Side-chain swaps in a minibinder against an ImmA/IrrE family metallo-endopeptidase

The surface covered by this 74-residue minibinder lies on an ImmA/IrrE family metallo-endopeptidase from Levilactobacillus bambusae. It comprises an exposed strand edge, a helix bearing a phenylalanine, a charged loop and a patch of aliphatic side chains. All structures and outcomes described here come from computational prediction and evaluation of the interface, not from measurement.

Target sequence: MMEQIMTDLMNYAFDHQINVILTKDLPVTTVSITKVKLRTVIINTRYYIPEQIPLQFAHEIGHVIHNDDAARPLAFTSIYSDSKLEKSAHTWAIKKLLPYYLEDKEPEYINAYDFMESFAIPGHLYPVVVNAIHEAYCS

Starting binder sequence: SFGKVKEIIFFRSEKTGRLGYHLIDENGDIVASGPAEPEDIEYDKKNWKEVIKKYKENLPEEIKELLKELKKLR

Modelled complex:
């Protein structure tokens, strides 16, 4: 699951002309970041919460896809932000991850909190997760 | 700084037809990915180290500087 998600995100980024750097040279506490105008995402593969790396990756891709002009020093702190700019990237990232959680589960076993634990999604994003699950069932 | 890059792999997306590269470190892990130039996929064994060097040097200077600064943080 995690390896397939990372591979799919790599392919998505490449198909959208996004440069990806998967670095081992950063401190384990340094969040992944993006340079939107350079269409470049920098992923810390040694992040101390490895379950969150796919969320970080999808979130940073989301900033490039939405052409967000606001430069942020550290993208992980943006995951904890409620700004309108970050809400678009949060929604995009959660919608990218959700199918992997849903794929092997019957609808009655779907749990928003369980999905969030699987990817270490920050708790303040619960409303975004609930909306994404609702939209998946209405399609 | 990417550590020791051992190999470069070129690929073509079946979806878009665009050429890409992966830089591979000594542990077999991908450490960078991005667009590739068509002339670089025809390299021979004499030039493969120069091709790796080209793609390591092609990163924007702003990205290289950022990586150096982040490495200095805790």
């Amino acid at each position: 699951m995690m390896e397939q998600i990372m591979t799919d995100l790599m392919n998505y980024a490449f198909d959208h002309q996004i440069n990806v750097i998967l670095t081992k040279d950063l401190p384990v506490t340094t969040v992944s970041i993006t340079k939107v105008k350079l269409r470049t995402v920098i992923i810390n593969t040694r992040y101390y919460i490895p379950e969150q790396i796919p969320l970080q990756f999808a979130h940073e891709i989301g900033h490039v896809i939405h052409n967000d002009d606001a430069a942020r020093p550290l993208a992980f702190t943006s995951i904890y932000s409620d700004s309108k700019l970050e809400k678009s990237a949060h929604t995009w990232a959660i919608k990218k991850l959700l199918p992997y959680y849903l794929e092997d589960k019957e609808p009655e076993y779907i749990n928003a909190y369980d999905f969030m634990e699987s990817f270490a999604i920050p708790g303040h994003l619960y409303p975004v997760v609930v909306n994404a699950i609702h939209e998946a069932y209405c399609s | 700084s990417f550590g020791k890059v051992k190999e470069i792999i070129f690929f073509r997306s079946e979806k878009t037809g665009r050429l890409g590269y992966h830089l591979i470190d000594e542990n077999g892990d991908i450490v960078a990915s991005g667009p590739a130039e068509p002339e670089d996929i025809e390299y021979d064994k004499k030039n493969w180290k120069e091709v790796i060097k080209k793609y390591k040097e092609n990163l924007p200077e702003e990205i290289k500087e950022l990586l150096k600064e982040l490495k200095k943080l805790r």

At the outset, the binder's third strand pairs with the target, its Val31 and Ser33 making backbone hydrogen bonds to target Leu22 and Val20, respectively. Binder Phe11, Ser13 and Arg18 gather around target Phe14, while the binder's second helix lies across the aliphatic patch. Below, residues belong to the binder unless assigned to the target. Each design is made from, and compared with, the best so far, called the current lead.

The first design has glutamine in place of Pro35, and the modelled interface improves. At this third-strand position, proline only grazes target Phe14 and Asn19. Glutamine rests against target Phe14 and Gln17 and hydrogen-bonds to the backbone of that phenylalanine. Its longer reach and ability to donate a hydrogen bond plausibly account for the gain. The swap is kept.

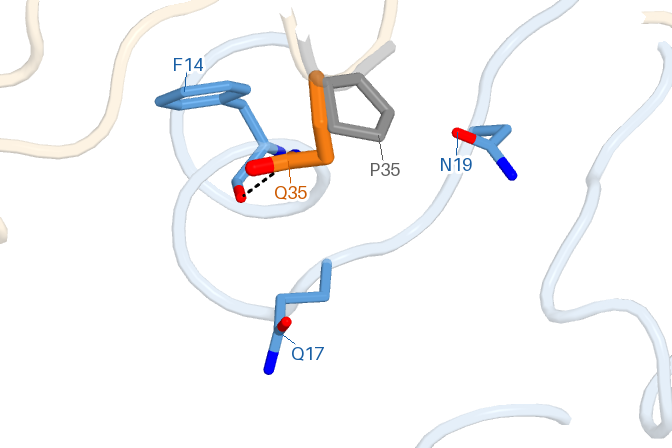
Glutamine in place of Pro35, with the old side chain gray, the new one orange, and target Phe14, Gln17 and Asn19 blue. Dashes in these pictures mark polar contacts in a single prediction; the text counts only contacts that most of the models share.

With leucine in place of Ser13, arginine in place of Leu19 and asparagine in place of Gln35, predicted affinity falls sharply. In the current lead, Ser13 of the first strand hydrogen-bonds to target Asp15, and Leu19 of the second lies at the fringe of target Phe14. The variant cannot be placed reliably on the target, so its contacts are unknown. Losing the hydroxyl, adding a charge and shortening the amide side chain could each contribute.

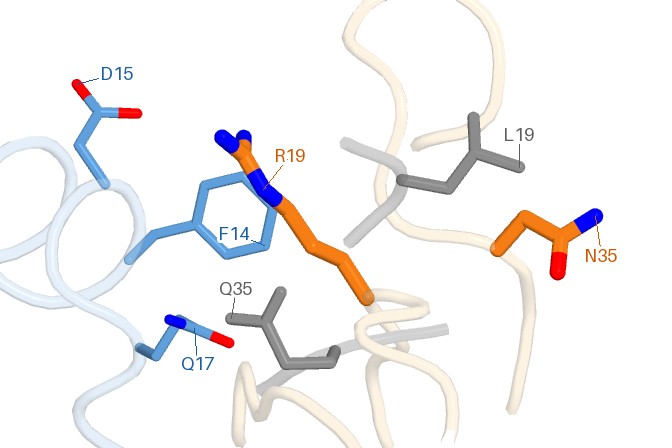
Asparagine in place of Gln35 and arginine in place of Leu19, superimposed on the earlier design's pose, with target Phe14, Asp15 and Gln17.

Aspartate in place of Asn27, together with glutamate in place of Leu73, is predicted to strengthen binding. Loop residue 27 goes from a glancing contact with target Lys24 to a salt bridge, joining Asp25 and Asp29 around that lysine. Position 73, in the second helix, stays marginal to target Pro27, while Leu66 gains contact with target Pro73. The added charge pairing is the likeliest explanation, though it is not tested alone. Both swaps carry forward.

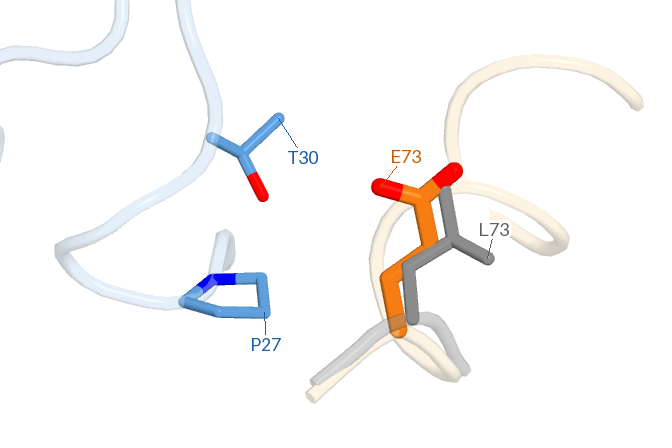
Glutamate in place of Leu73, with target Pro27 and Thr30.

Next come tyrosine in place of Ser1 and tryptophan in place of Gln35, and the predicted effect is strongly negative. The terminal serine only brushes target Asp25, whereas Gln35 is hydrogen-bonded to the backbone of target Phe14. Both replacements are bulky aromatics, but without a dependable model of the complex neither can be singled out.

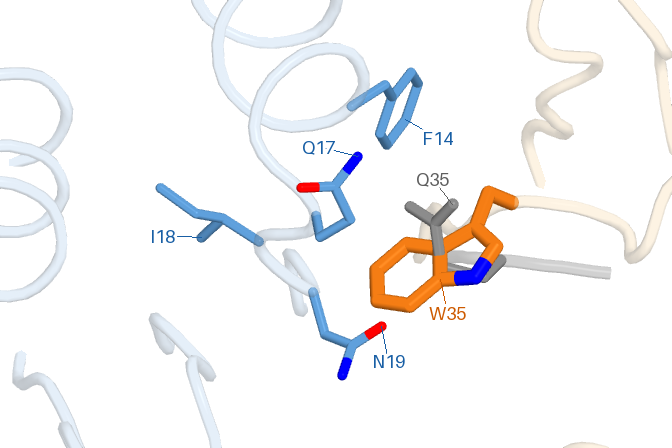
Tryptophan in place of Gln35, with target Phe14, Gln17, Ile18 and Asn19.

A design with leucine in place of Gly3, proline in place of Trp48 and lysine in place of Asn58 is superior by the score. Glycine skims target Asp25, and leucine adds only a faint touch on target Ile21. Positions 48 and 58, in the second helix, have no consistent target contact before or after. Some packing is even lost, including that of Phe2 on target Ile21 and Leu66 on target Pro73. The contacts do not explain the gain, but this design becomes the current lead.

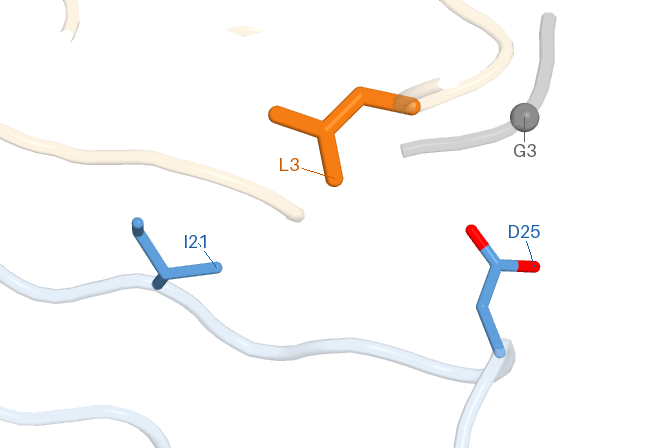
Leucine in place of Gly3, with target Ile21 and Asp25.

With serine in place of Asp25, glycine in place of Ser33 and glutamate in place of Arg74, the modelled interface deteriorates greatly. Residue 25 loses its salt bridge to target Lys24, as does Asp27, and Asp29 stops packing against that lysine. Gly33 retains the backbone bond to target Val20, although glycine generally destabilizes strands, and residue 74 remains peripheral. Disruption of the acidic loop is a probable cause, perhaps compounded by a looser strand.

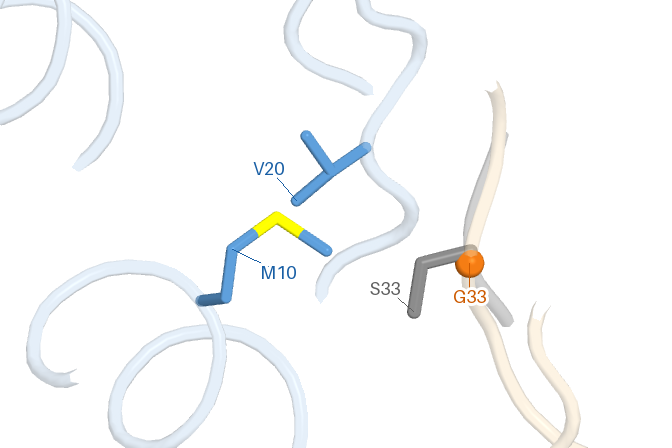
Glycine in place of Ser33, with target Met10 and Val20.

Arginine in place of Lys15 and aspartate in place of Gln35 leave predicted affinity essentially unchanged. The short aspartate gives up glutamine's hydrogen bond and packing. Meanwhile, Arg15 in its loop settles against target Asp15, which lysine hardly reached, and Arg18 gains a hydrogen bond to the backbone of target Phe14. These changes may offset each other, suggesting that another donor can stand in for glutamine. Neither swap is kept.

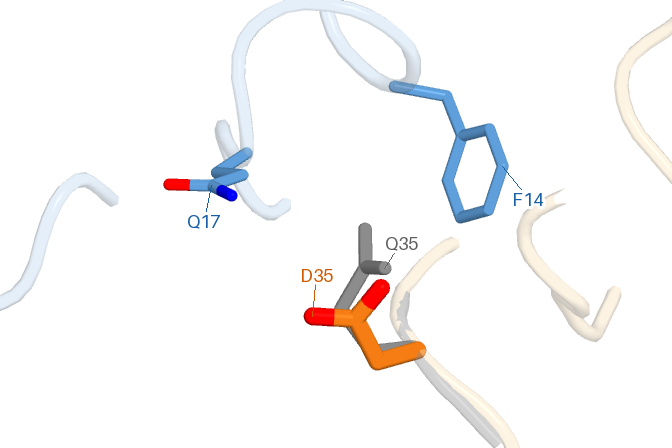
Aspartate in place of Gln35, with target Phe14 and Gln17.

Combining alanine in place of Asp29, asparagine in place of Ser33 and valine in place of Leu70 is predicted to weaken binding severely. Alanine forfeits both the salt bridge and the packing with target Lys24. In the second helix, the shorter valine no longer reaches target Ile33, and Leu67 loses target Ile42. Asn33 preserves the strand pairing and adds contact with target Met10, so the losses in the loop and helix seem the more likely causes.

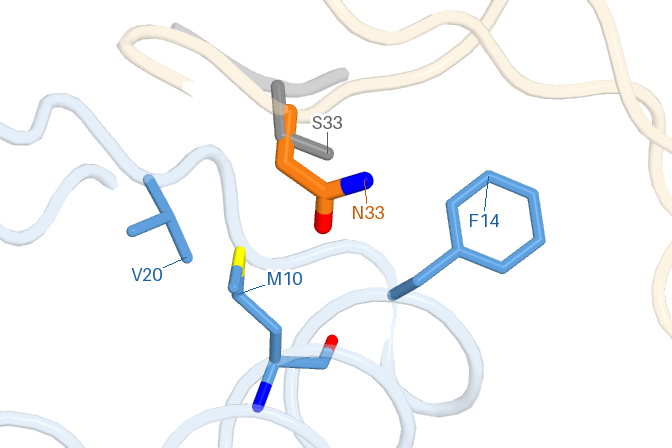
Asparagine in place of Ser33, with target Met10, Phe14 and Val20.

Another design carries tryptophan in place of Gln35, isoleucine in place of Leu67 and histidine in place of Leu70, and it is inferior by the score. Tryptophan spreads over target Phe14, Gln17, Ile18 and Asn19 but lacks glutamine's hydrogen bond. Ile67 and His70 keep the leucines' partners and add target Asp25 and Thr30, respectively. Broader contact apparently fails to make up for the missing bond, or for a polar imidazole against target Leu26 and Ile33.

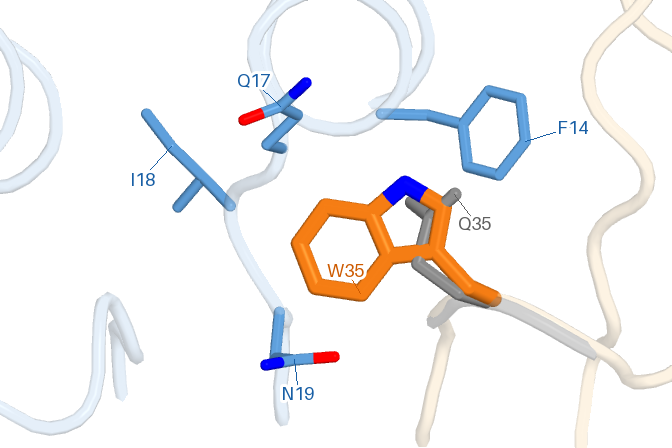
Tryptophan in place of Gln35, shown beside target Phe14, Gln17, Ile18 and Asn19.

For leucine in place of Phe11 and histidine in place of Glu62, the predicted effect is negative. Leucine in the first strand still meets target Phe14, but cannot offer contact between aromatic rings. In the second helix, histidine largely withdraws from target Leu38, where glutamate was packed, and Leu67 loses target Ile42. Either swap could be responsible.

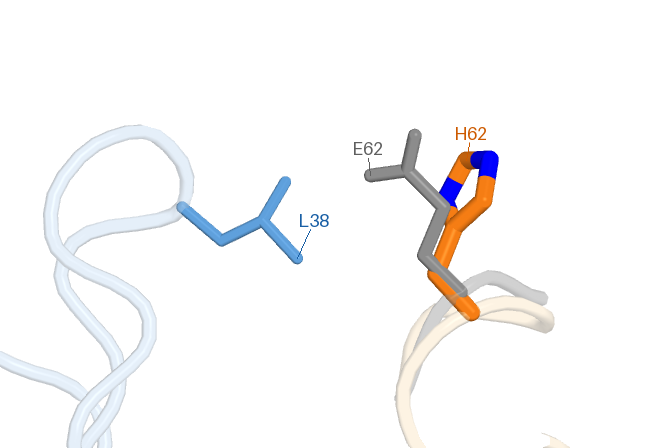
Histidine in place of Glu62, with target Leu38.

With threonine in place of Ile30, arginine in place of Glu62 and valine in place of Leu67, predicted affinity falls. Loop residue 30 still lies against target Leu22. Residue 62 trades packing on target Leu38 for a positive charge close to target Lys35, and Leu66 loses contact with that lysine. Val67 keeps target Ile42 but not target Leu26. Charge repulsion and thinner hydrophobic coverage are both reasonable explanations.

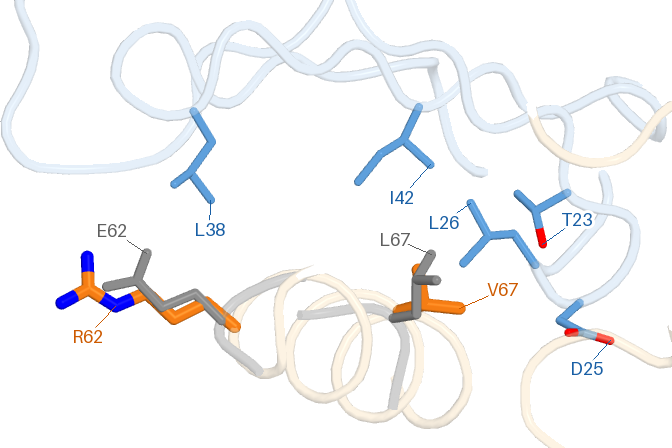
Valine in place of Leu67 and arginine in place of Glu62, with target Thr23, Asp25, Leu26, Leu38 and Ile42.

Glutamate in place of Arg18, arginine in place of Ala32 and glutamate in place of Leu66 have a roughly neutral predicted effect. Glu18 stays on target Phe14 and hydrogen-bonds to target Gln17, while Arg32 leans on target Ile21, which alanine scarcely reached. Glu66 keeps leucine's packing partners and adds a salt bridge to target Lys35. The cost of drawing charged groups out of water may cancel these gains. The current lead stands.

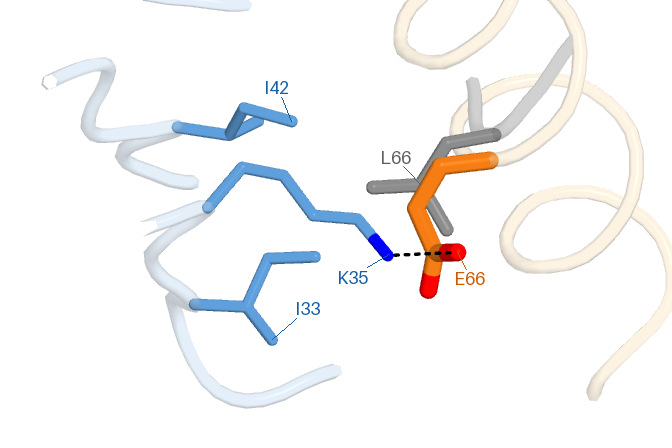
Glutamate in place of Leu66, with target Ile33, Lys35 and Ile42.

When the binder has arginine in place of Thr16, threonine in place of Arg18 and tyrosine in place of His22, the modelled interface deteriorates. Loop residue 16 loses most of its contact with target Asp15. In the second strand, Thr18 only grazes target Phe14, whereas arginine covered both it and target Gln17. Tyr22 gains packing on target Met10, apparently too little to compensate. Since glutamate at position 18 is tolerated in the preceding design, length may matter more there than charge.

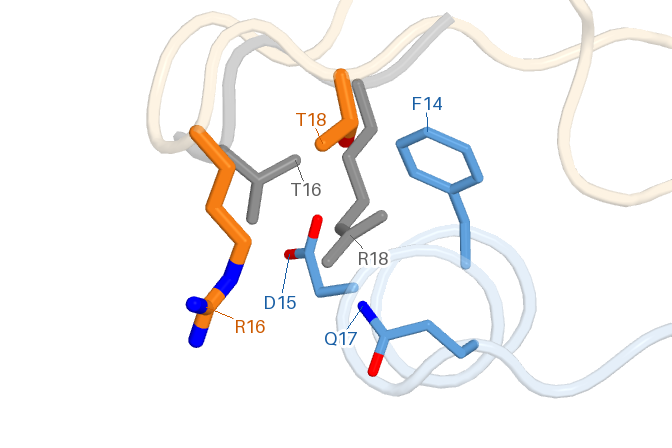
Threonine in place of Arg18 and arginine in place of Thr16, with target Phe14, Asp15 and Gln17.

Phenylalanine in place of Asp44 makes no appreciable difference to predicted affinity. Neither side chain at this first-helix position engages the target consistently, which fits the result. The current lead is retained.

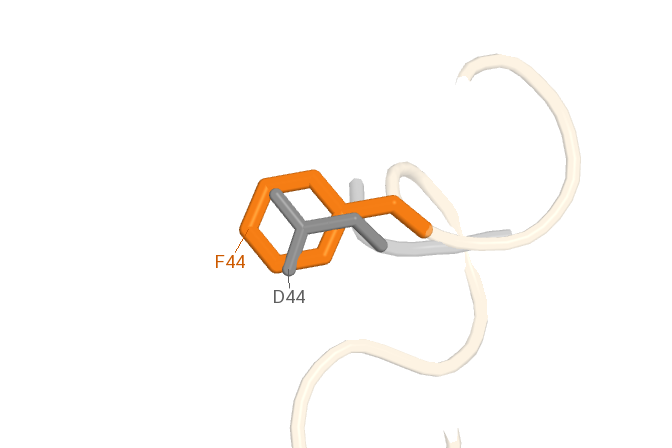
Phenylalanine in place of Asp44, with no target residue near enough to draw.

Phenylalanine in place of Asp44 is then combined with asparagine in place of Pro60 and lysine in place of Glu61, and predicted affinity rises. None of the new side chains holds a persistent target contact, and proline's packing on target Leu38 disappears. Elsewhere, Phe2 gains a backbone hydrogen bond to target Thr23 and packing on target Leu26, and Leu3 settles onto target Ile21. In exchange, Ser13 loses its hydrogen bond to target Asp15, Thr16 its packing there, and Ile30 its packing on target Leu22. As Phe44 alone is neutral, the second-helix swaps probably matter, perhaps by shifting how the binder sits. All three are adopted.

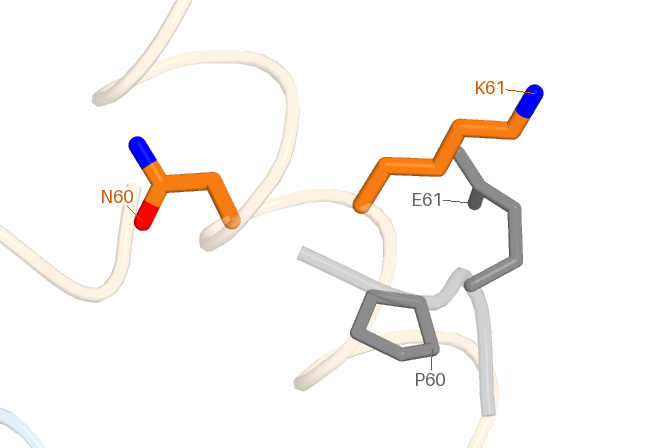
Asparagine in place of Pro60 and lysine in place of Glu61, with the old binder superimposed on the new pose and no target residue near enough to draw.

A design with leucine in place of Val31, serine in place of Glu62 and aspartate in place of Glu73 is predicted to weaken binding. Leu31 maintains the backbone bond to target Leu22, residue 62 stays marginal, and residue 73 loses a faint contact with target Arg72. Although Ile30 regains target Leu22, Phe2 and Leu3 lose their newly acquired contacts. This indirect loss at the amino terminus may explain the decline, and the swaps are discarded.

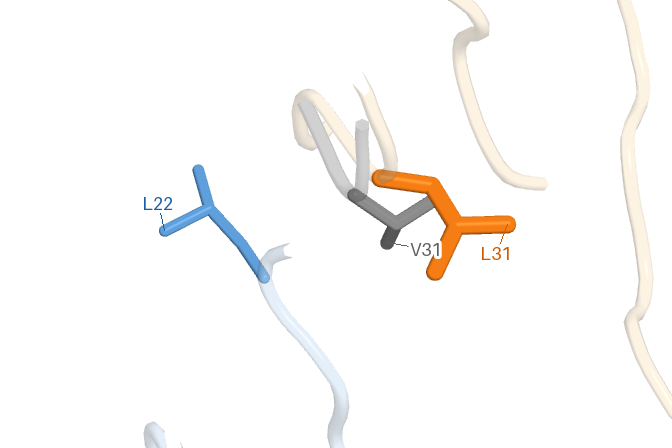
Leucine in place of Val31, with target Leu22.

The best design overall carries Leu3, Asp27, Gln35, Phe44, Pro48, Lys58, Asn60, Lys61 and Glu73. It is far superior to the start by the score, and its interface is predicted with confidence.

Final binder sequence: SFLKVKEIIFFRSEKTGRLGYHLIDEDGDIVASGQAEPEDIEYFKKNPKEVIKKYKEKLNKEIKELLKELKKER

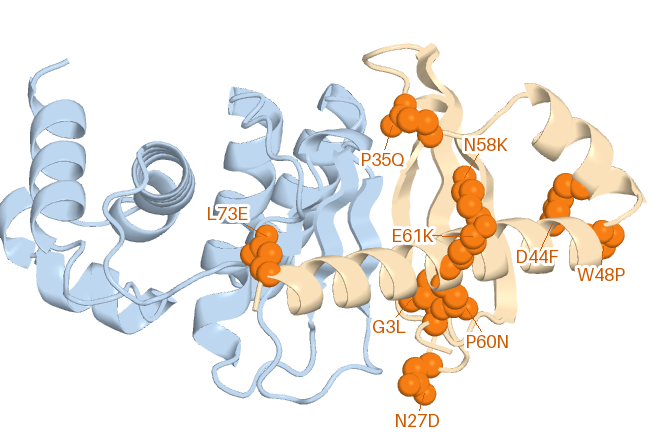
The whole final complex, with the target pale blue, the binder pale orange and side chains that differ from the start as orange spheres.

The predictions favor a binder that pairs with target Leu22 and Val20 through the backbone of positions 31 and 33, and surrounds target Lys24 with acidic side chains at 25, 27 and 29. Around target Phe14, they favor an aromatic ring at 11, a long side chain at 18 and a hydrogen-bond donor that reaches the target backbone. Glutamine at 35 supplies that donor and is the only beneficial swap tested alone; the other preferences are inferred from combined swaps.

On the aliphatic patch, the best model places large hydrophobic residues at 2, 3, 59, 63, 66 and 70, with Glu69 pairing with target Lys35; glutamate also appears tolerable at 66. The predictions disfavor designs that strip carboxylates from the acidic loop, shorten residue 18, reduce Leu67 or Leu70 to valine, put tryptophan at 35 or bring a positive charge close to target Lys35.